# Antibody contacts with a phage tail protein

This site on a phage tail protein posed a problem of mixed chemistry. Its helices placed greasy side chains among acids and bases, while a short loop between strands offered polar groups. An antibody Fv had to cover the nonpolar surface and still satisfy the charges beside it. All structures and binding effects described here were computed, not measured.

Target: MALTEQERAVLLARLDEAREALHQMELGRAEISLSYNGESVTYAAANIGALRQYVRDLEAKLGLRRFARARSRGVIFG

Starting design: VH: EVKLEESGGGLVQPGGSMKLSCVASGFSISKYDMNWVRQSPEKGLDWVAEILTKKLKYVTHYAESVKGRFTISRDDSKNSVYLQMNNLRPEDTGIYYCTPLNIKDDYWGQGTLVTVSA VL: DVVMTQTPLSLPVSLGDQASISCRSSQSLEDFPGFNSLHWFLQKPGQSPKLLIYKVSNRYSGVPERFSGSGSGTDFTLKISRVEAEDLGVYFCSQHSLASITFGGGTKLEIK

This is the structural model for those sequences.
Amino acid sequence: MALTEQERAVLLARLDEAREALHQMELGRAEISLSYNGESVTYAAANIGALRQYVRDLEAKLGLRRFARARSRGVIFG
Amino acid sequence: EVKLEESGGGLVQPGGSMKLSCVASGFSISKYDMNWVRQSPEKGLDWVAEILTKKLKYVTHYAESVKGRFTISRDDSKNSVYLQMNNLRPEDTGIYYCTPLNIKDDYWGQGTLVTVSA
Amino acid sequence: DVVMTQTPLSLPVSLGDQASISCRSSQSLEDFPGFNSLHWFLQKPGQSPKLLIYKVSNRYSGVPERFSGSGSGTDFTLKISRVEAEDLGVYFCSQHSLASITFGGGTKLEIK
């Protein structure tokens, strides 16, 4: 299902927030919390993989990551 | 005590304009995405607009039925949310609620009545 | 847009009966892991809506155990095991995903 312009804008804002959170944790911040839709999710060392996956899921929904991986994996006919 | 208070509703003719306000007390809206939801007997609850937090760059989005006619805004320093409504139609008639739509902090005001009628 | 369809529109019951309300979405609500967005609200006469069940099956604070939610994918159900007079009102399901928000049309629970 194609995203509307408004849906895309919301997801881009969420992605920017998630990327900044991941960056801060890589710089040594022990915890960071993200909120959406009234739900708060706290990320720490034990679950930082979930934040990375969230970033990847947002990128995939927005069509941002797929092209780099397709080129690195070989030739696709079509 | 947590409170949301909507105001600014009233009677307006089709094609007219109106601005709604929502003032929060007892908590800071700056931590929440904020929404307008309206209610009529014919349509029930009908989401109108959302404005995200400052961290999310105040991104807005609107129901298709109001896009281009309504503008949501917020002023976190005044703990307030606004809805500018232009080119009003009879279908916009309803009670307008301000709410974060938050699963931990389920806050709603009492609503303000907007009637669009000739 | 995600369309939420509730049935029945009106549900007359006797006190003590079990009640069951259906909500169906036009697409799956499992958009991202941990972000299932199906919620239920109750609006009692003369009041604003109040959250009853969030994320399919979790009761909001203060909601009695006689309320339960279930479902997955596109098909969801709210059950009330023994209806009490305080349960009267209109029930709405909603989806509130990362990118969109929509409500069902409502089910009026009323005493016969």

Numbering is sequential along each chain. Binder residues are marked VH or VL, and unmarked residues belong to the target. Each trial was built on and compared with the reference, the best design up to that point.

## The light-chain loops and the aromatic patch

Trial 1 made VL D31Q+F35Y+H96K. VL Asp31 had formed a salt bridge with Lys61, VL Phe35 had rested against Tyr36 and Tyr54, and VL His96 had grazed Asn37. The edits were predicted to impair binding severely. No reliable pose emerged, so the contacts offered no explanation.

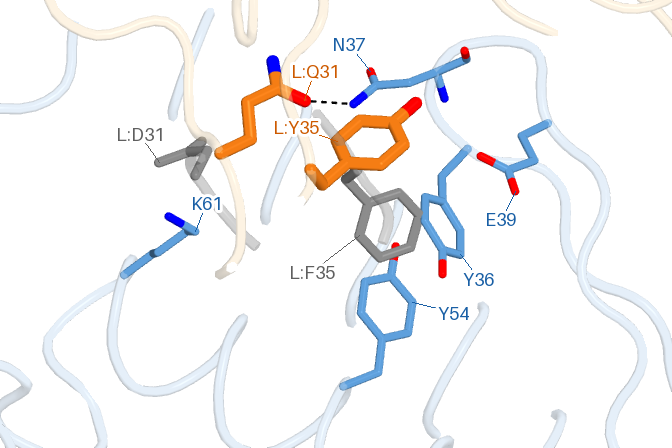
VL F35Y and D31Q near Tyr36, Tyr54 and Lys61, with old side chains gray, new ones orange and target residues blue. Dashes in these pictures mark polar contacts in a single prediction; the description keeps to bonds found in a majority of the models.

Trial 2 combined VH K104D with VL L29V+P33M+H96R. VH Lys104 had brushed Gly38 and Ser40, and VL His96 had brushed Asn37; the other two had lacked steady contacts. Far superior by the score, this design became the reference. The pose shifted: VH Asp104 hydrogen-bonded to the Ser40 backbone, VL Met33 lay against Tyr36 and Tyr54, and VL Arg96 met Asn37, while VL Val29 made no steady contact. VL Asp31 traded its salt bridge for a hydrogen bond to Tyr36. Flexible, nonpolar methionine plausibly suited the aromatic rings, but no edit could be credited alone.

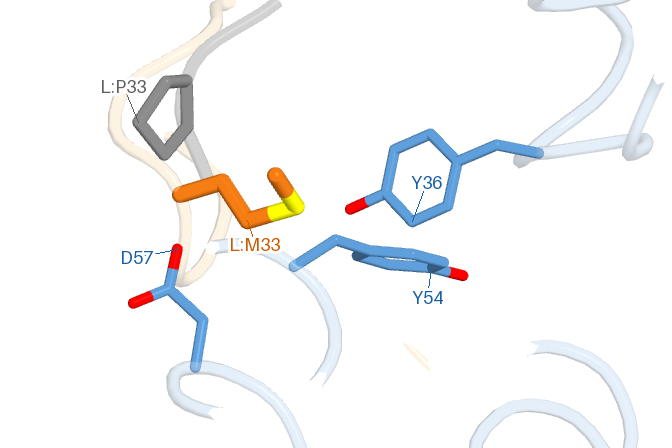
VL P33M beside Tyr36, Tyr54 and Asp57.

In trial 3, VH L52I accompanied VL F32L+K55S. VH Leu52 had touched Val10, VL Phe32 had covered Leu11, Asp57, Leu58 and Lys61, and VL Lys55 had paired with Glu39. The variant was far inferior by the score and had no dependable pose. Shrinking a broad aromatic contact and removing a salt bridge may both have contributed.

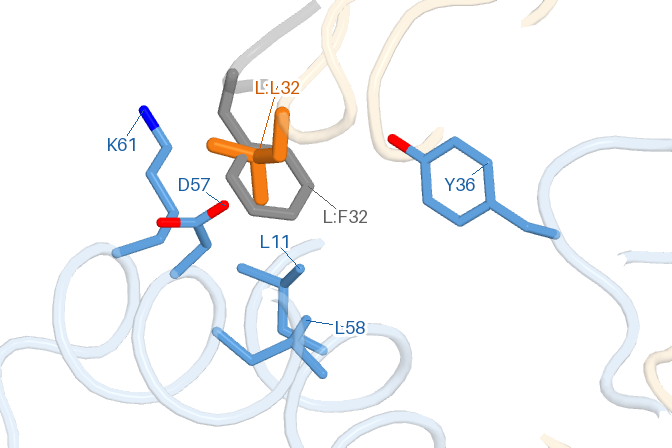
VL F32L, laid onto the reference pose, near Leu11, Asp57, Leu58 and Lys61.

## The target loop and neighboring helix

Trial 4 joined VH Y58L+N102S to VL R96H+I101V. VH Asn102 had touched Gly38 and bonded to its backbone, and VL Arg96 had leaned on Asn37; the others had no steady partner. A large impairment of binding was predicted. VH Ser102 kept the hydrogen bond and VL His96 formed a backbone bond to Asn37, but VL Asp31 lost Tyr36 and VL Phe32 lost Asp57. Removing the long arginine may have unsettled the neighboring loop.

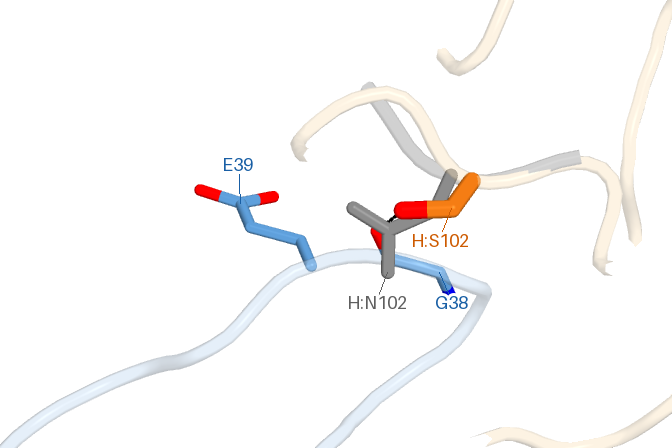
VH N102S beside Gly38 and Glu39.

Trial 5 paired VH K55R with VL S37F. The lysine had formed a salt bridge with Glu17, and the serine had no lasting contact. The pair was predicted to improve binding and was carried forward. VH Arg55 kept the bridge and also bonded to the Ser33 backbone, while VL Phe37 settled against Tyr36 and Asn37. Arginine's extra hydrogen-bond donors and the ring's larger surface could each have helped.

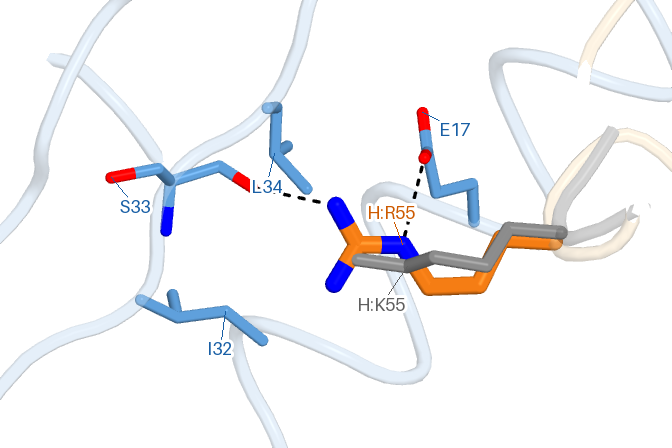
VH K55R among Glu17, Ile32, Ser33 and Leu34.

Trial 6 introduced VH K57A and VL D31N, at residues that had held a salt bridge to Asp16 and a hydrogen bond to Tyr36, respectively. Predicted binding was greatly impaired, and no convincing pose remained. Alanine could not pair with Asp16, and asparagine is a weaker hydrogen-bond acceptor than aspartate; either loss might have mattered.

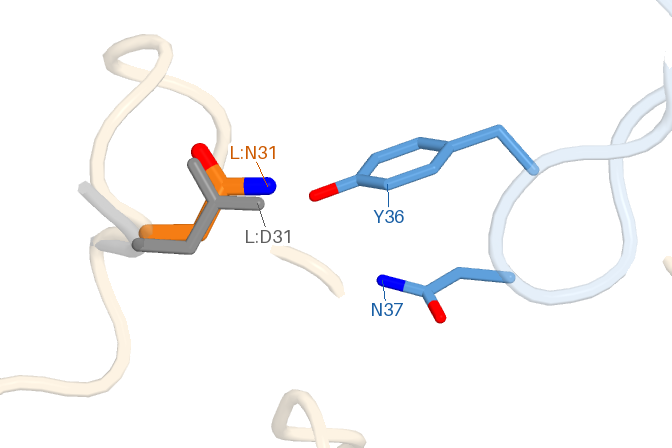
VL D31N, laid onto the reference pose, near Tyr36 and Asn37.

Trial 7 tested VH D33E with VL F37M. The aspartate had paired with Arg14, and the phenylalanine had contacted Tyr36 and Asn37. By the score, the result was inferior. VH Glu33 preserved the salt bridge and added a bond to the Gly38 backbone, but VL Met37 touched only Asn37. The missing contact with Tyr36 perhaps outweighed the added bond.

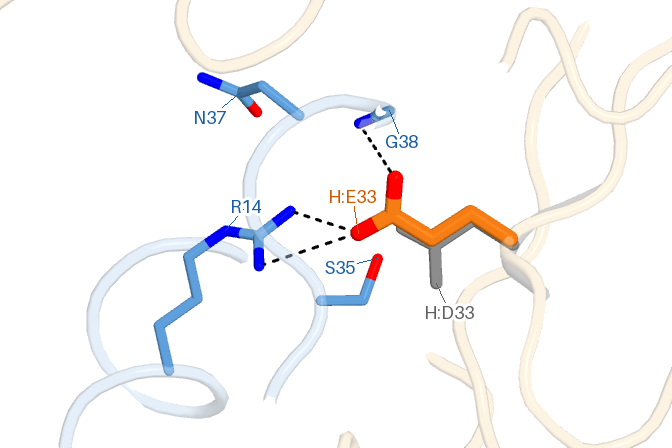
VH D33E near Arg14, Asn37 and Gly38.

Trial 8 made VH L52Q+N102Q, where the leucine had rested on Val10 and the asparagine had bonded to Gly38. These edits were predicted to impair binding greatly. VH Gln102 retained Gly38 and added a hydrogen bond to Ser40, but VH Gln52 only skimmed Val10 and Arg14, and VH Tyr62 and VH Lys67 both lost Gln6. The longer amide may have displaced the heavy chain, or glutamine may have suited nonpolar Val10 poorly.

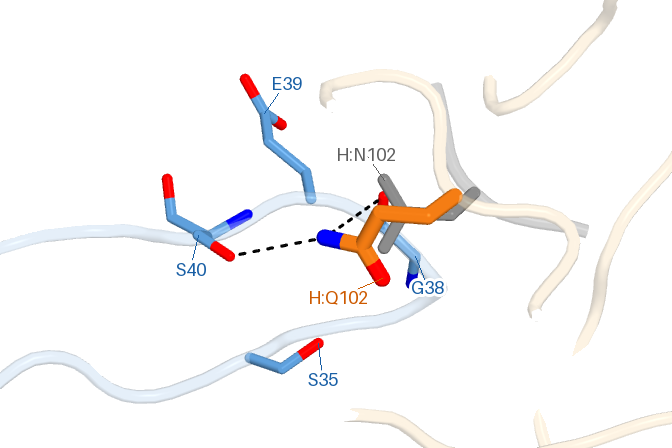
VH N102Q near Gly38, Glu39 and Ser40.

Trial 9 combined VH N102S and VL S97G. VH Asn102 had still been bonded to Gly38, whereas VL Ser97 had no steady contact. The design was superior by the score and replaced the reference. VH Ser102 barely reached Gly38, VL Gly97 grazed Asn37, and VH Leu52 lost Val10. These contacts did not explain the gain, though smaller residues may have eased crowding. The same serine had appeared in trial 4, suggesting that the loss there arose from the accompanying edits.

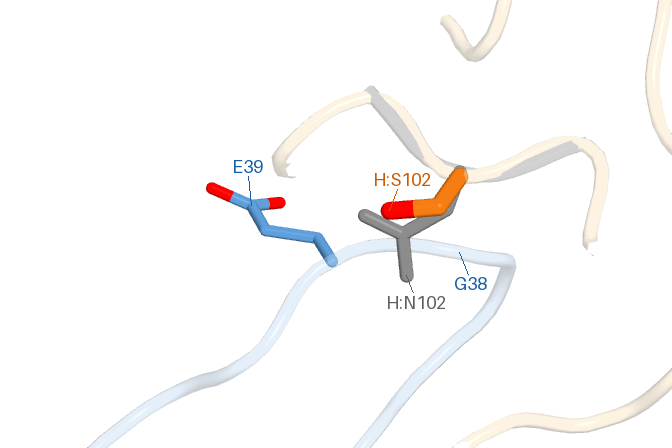
VH N102S next to Gly38 and Glu39.

## Around Glu17 and Tyr36

Trial 10 brought together VH R55F and VL D31S. The arginine had engaged Glu17 and the Ser33 backbone, and the aspartate had bonded to Tyr36. A severe impairment of binding was predicted, with no trustworthy pose. Phenylalanine could supply neither the arginine's charge nor its hydrogen bond, although the second edit may have shared the blame.

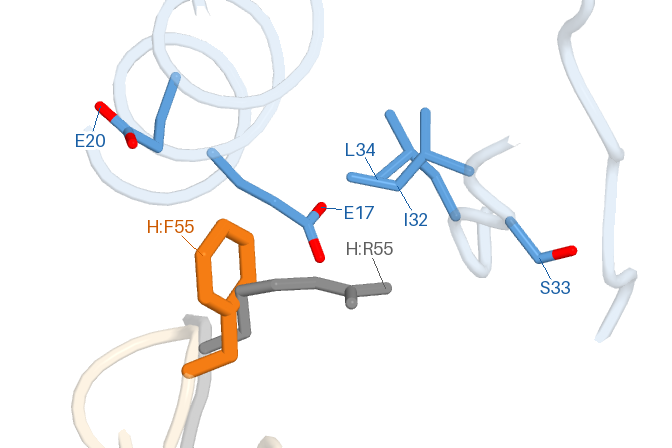
VH R55F, laid onto the reference pose, near Glu17, Glu20 and Ser33.

Trial 11, VL F37S+R96H, restored two starting residues. VL Phe37 had lain against Tyr36 and Asn37, and VL Arg96 against Asn37. The score placed the variant far below the reference. Both replacements merely brushed Asn37; VL Asp31 lost its bond to Tyr36, and VL Phe32 lost Leu11. The larger side chains had probably supported this whole region.

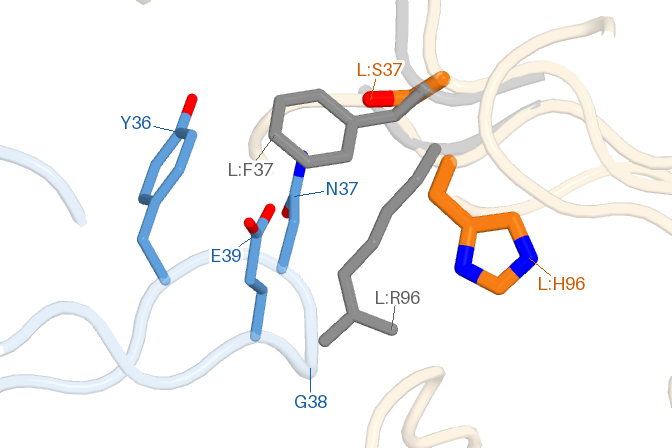
VL F37S and R96H around Tyr36, Asn37 and Gly38.

Trial 12 applied VH L56F+D104S and VL D31N+R96E. In that order, the old residues had contacted the Ala13, Arg14 and Glu17 patch, the Ser40 backbone, Tyr36, and Asn37. The set was far inferior by the score and yielded no reliable pose. With added bulk, two acids removed and a charge reversed, no single cause could be identified.

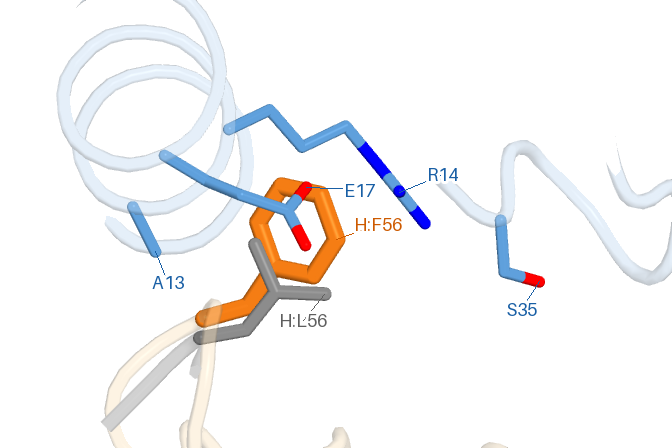
VH L56F, laid onto the reference pose, near Ala13, Arg14 and Glu17.

Trial 13 used VH L56R+I103L and VL F37Q. VH Leu56 had covered Ala13, Arg14 and Glu17, VH Ile103 had touched Glu39 and bonded backbone to backbone with Gly38, and VL Phe37 had met Tyr36 and Asn37. Together they were predicted to impair binding. VH Arg56 gained a salt bridge to Glu17 and a bond to the Ser35 backbone, but sat close to positive Arg14. VH Leu103 preserved the old contacts, whereas VL Gln37 lost Tyr36, and VL Phe32 lost Leu11 and Lys61. Repulsion and reduced packing were both plausible costs.

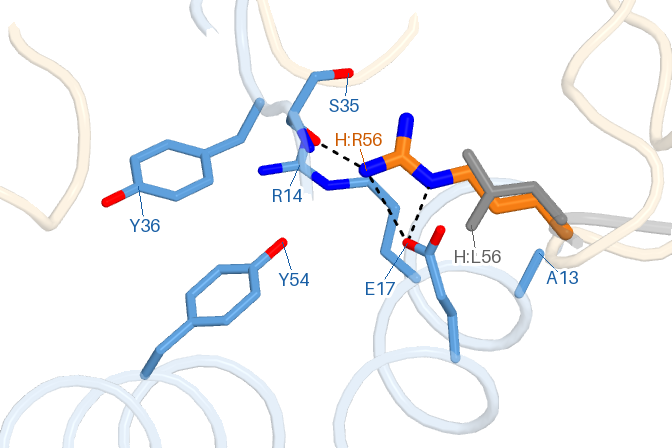
VH L56R near Ala13, Arg14, Glu17 and Ser35.

## Around Leu11 and Glu39

Trial 14 coupled VH S102N with VL L98N. The serine had scarcely touched Gly38, while the leucine had nestled against Glu7 and Leu11. The outcome was far inferior by the score. VH Asn102 bonded to Ser40 and the Gly38 backbone, but VL Asn98 only grazed Glu7, and the heavy chain lost contacts with Gln6, Ala9 and Ser33. A polar amide was probably a poor partner for Leu11, though the reversal of the serine may also have hurt.

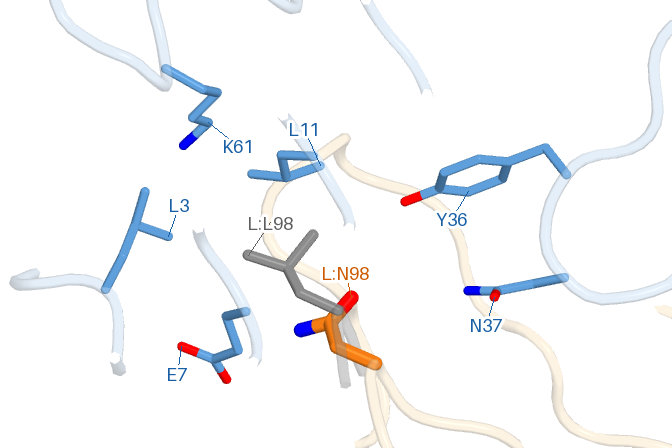
VL L98N near Glu7 and Leu11.

Trial 15 made VH I29L and VL F35K+I101V. None of the old residues had a steady target contact in the reference, including VL Phe35, which no longer rested on the tyrosines. The edits were predicted to improve binding and were kept. VL Lys35 formed a salt bridge with Glu39, a likely contributor, as the other two replacements made no steady contact. VL Gly97 gained a backbone bond to Asn37, and VL Asp31 lost its bond to Tyr36.

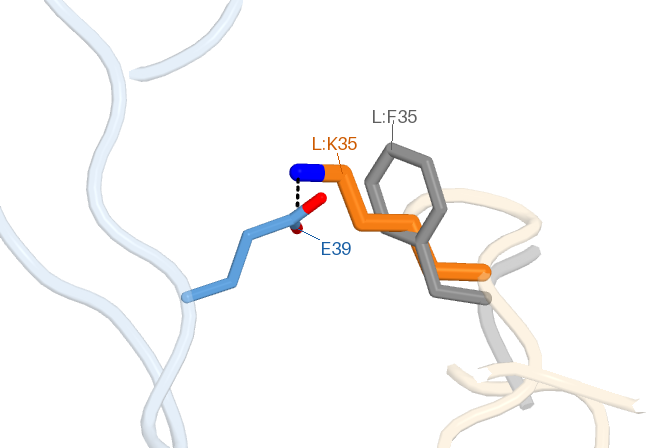
VL F35K beside Glu39.

## The complete interface

The best design came from trial 15 and also carried the edits of trials 2, 5 and 9. It was far superior to the start by the score, with a confidently predicted interface.

Final design: VH: EVKLEESGGGLVQPGGSMKLSCVASGFSLSKYDMNWVRQSPEKGLDWVAEILTKRLKYVTHYAESVKGRFTISRDDSKNSVYLQMNNLRPEDTGIYYCTPLSIDDDYWGQGTLVTVSA VL: DVVMTQTPLSLPVSLGDQASISCRSSQSVEDFMGKNFLHWFLQKPGQSPKLLIYKVSNRYSGVPERFSGSGSGTDFTLKISRVEAEDLGVYFCSQRGLASVTFGGGTKLEIK

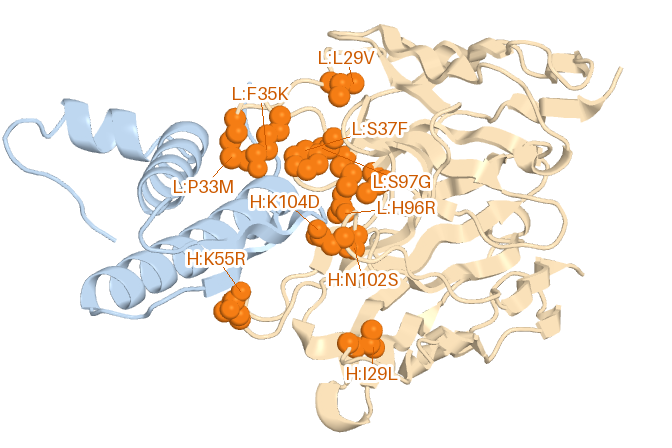
The final complex, with the target pale blue, the binder pale orange and side chains that differ from the start as orange spheres.

The predictions favored complementary charges: VH Asp33 for Arg14, VH Arg55 for Glu17, VH Lys57 for Asp16, and VL Lys35 and VL Lys55 for Glu39. They favored substantial nonpolar side chains too, with VL Phe32 and VL Leu98 on Leu11, VL Met33 and VL Phe37 on Tyr36, and VH Leu56 beside Ala13. Around the target loop, they favored long VL Arg96, small VH Ser102 and VL Gly97, and bonds to the target backbone from VH Ile103 and VH Asp104.

Since edits always came in groups, these preferences remained inferences. The predictions disfavored shrinking the nonpolar contacts or making them polar, removing salt bridges, and placing a positive charge beside Arg14. Every variant that replaced VL Asp31 lacked a reliable pose, although its bond to Tyr36 appeared dispensable. Extra hydrogen bonds did not rescue designs that gave up packing elsewhere.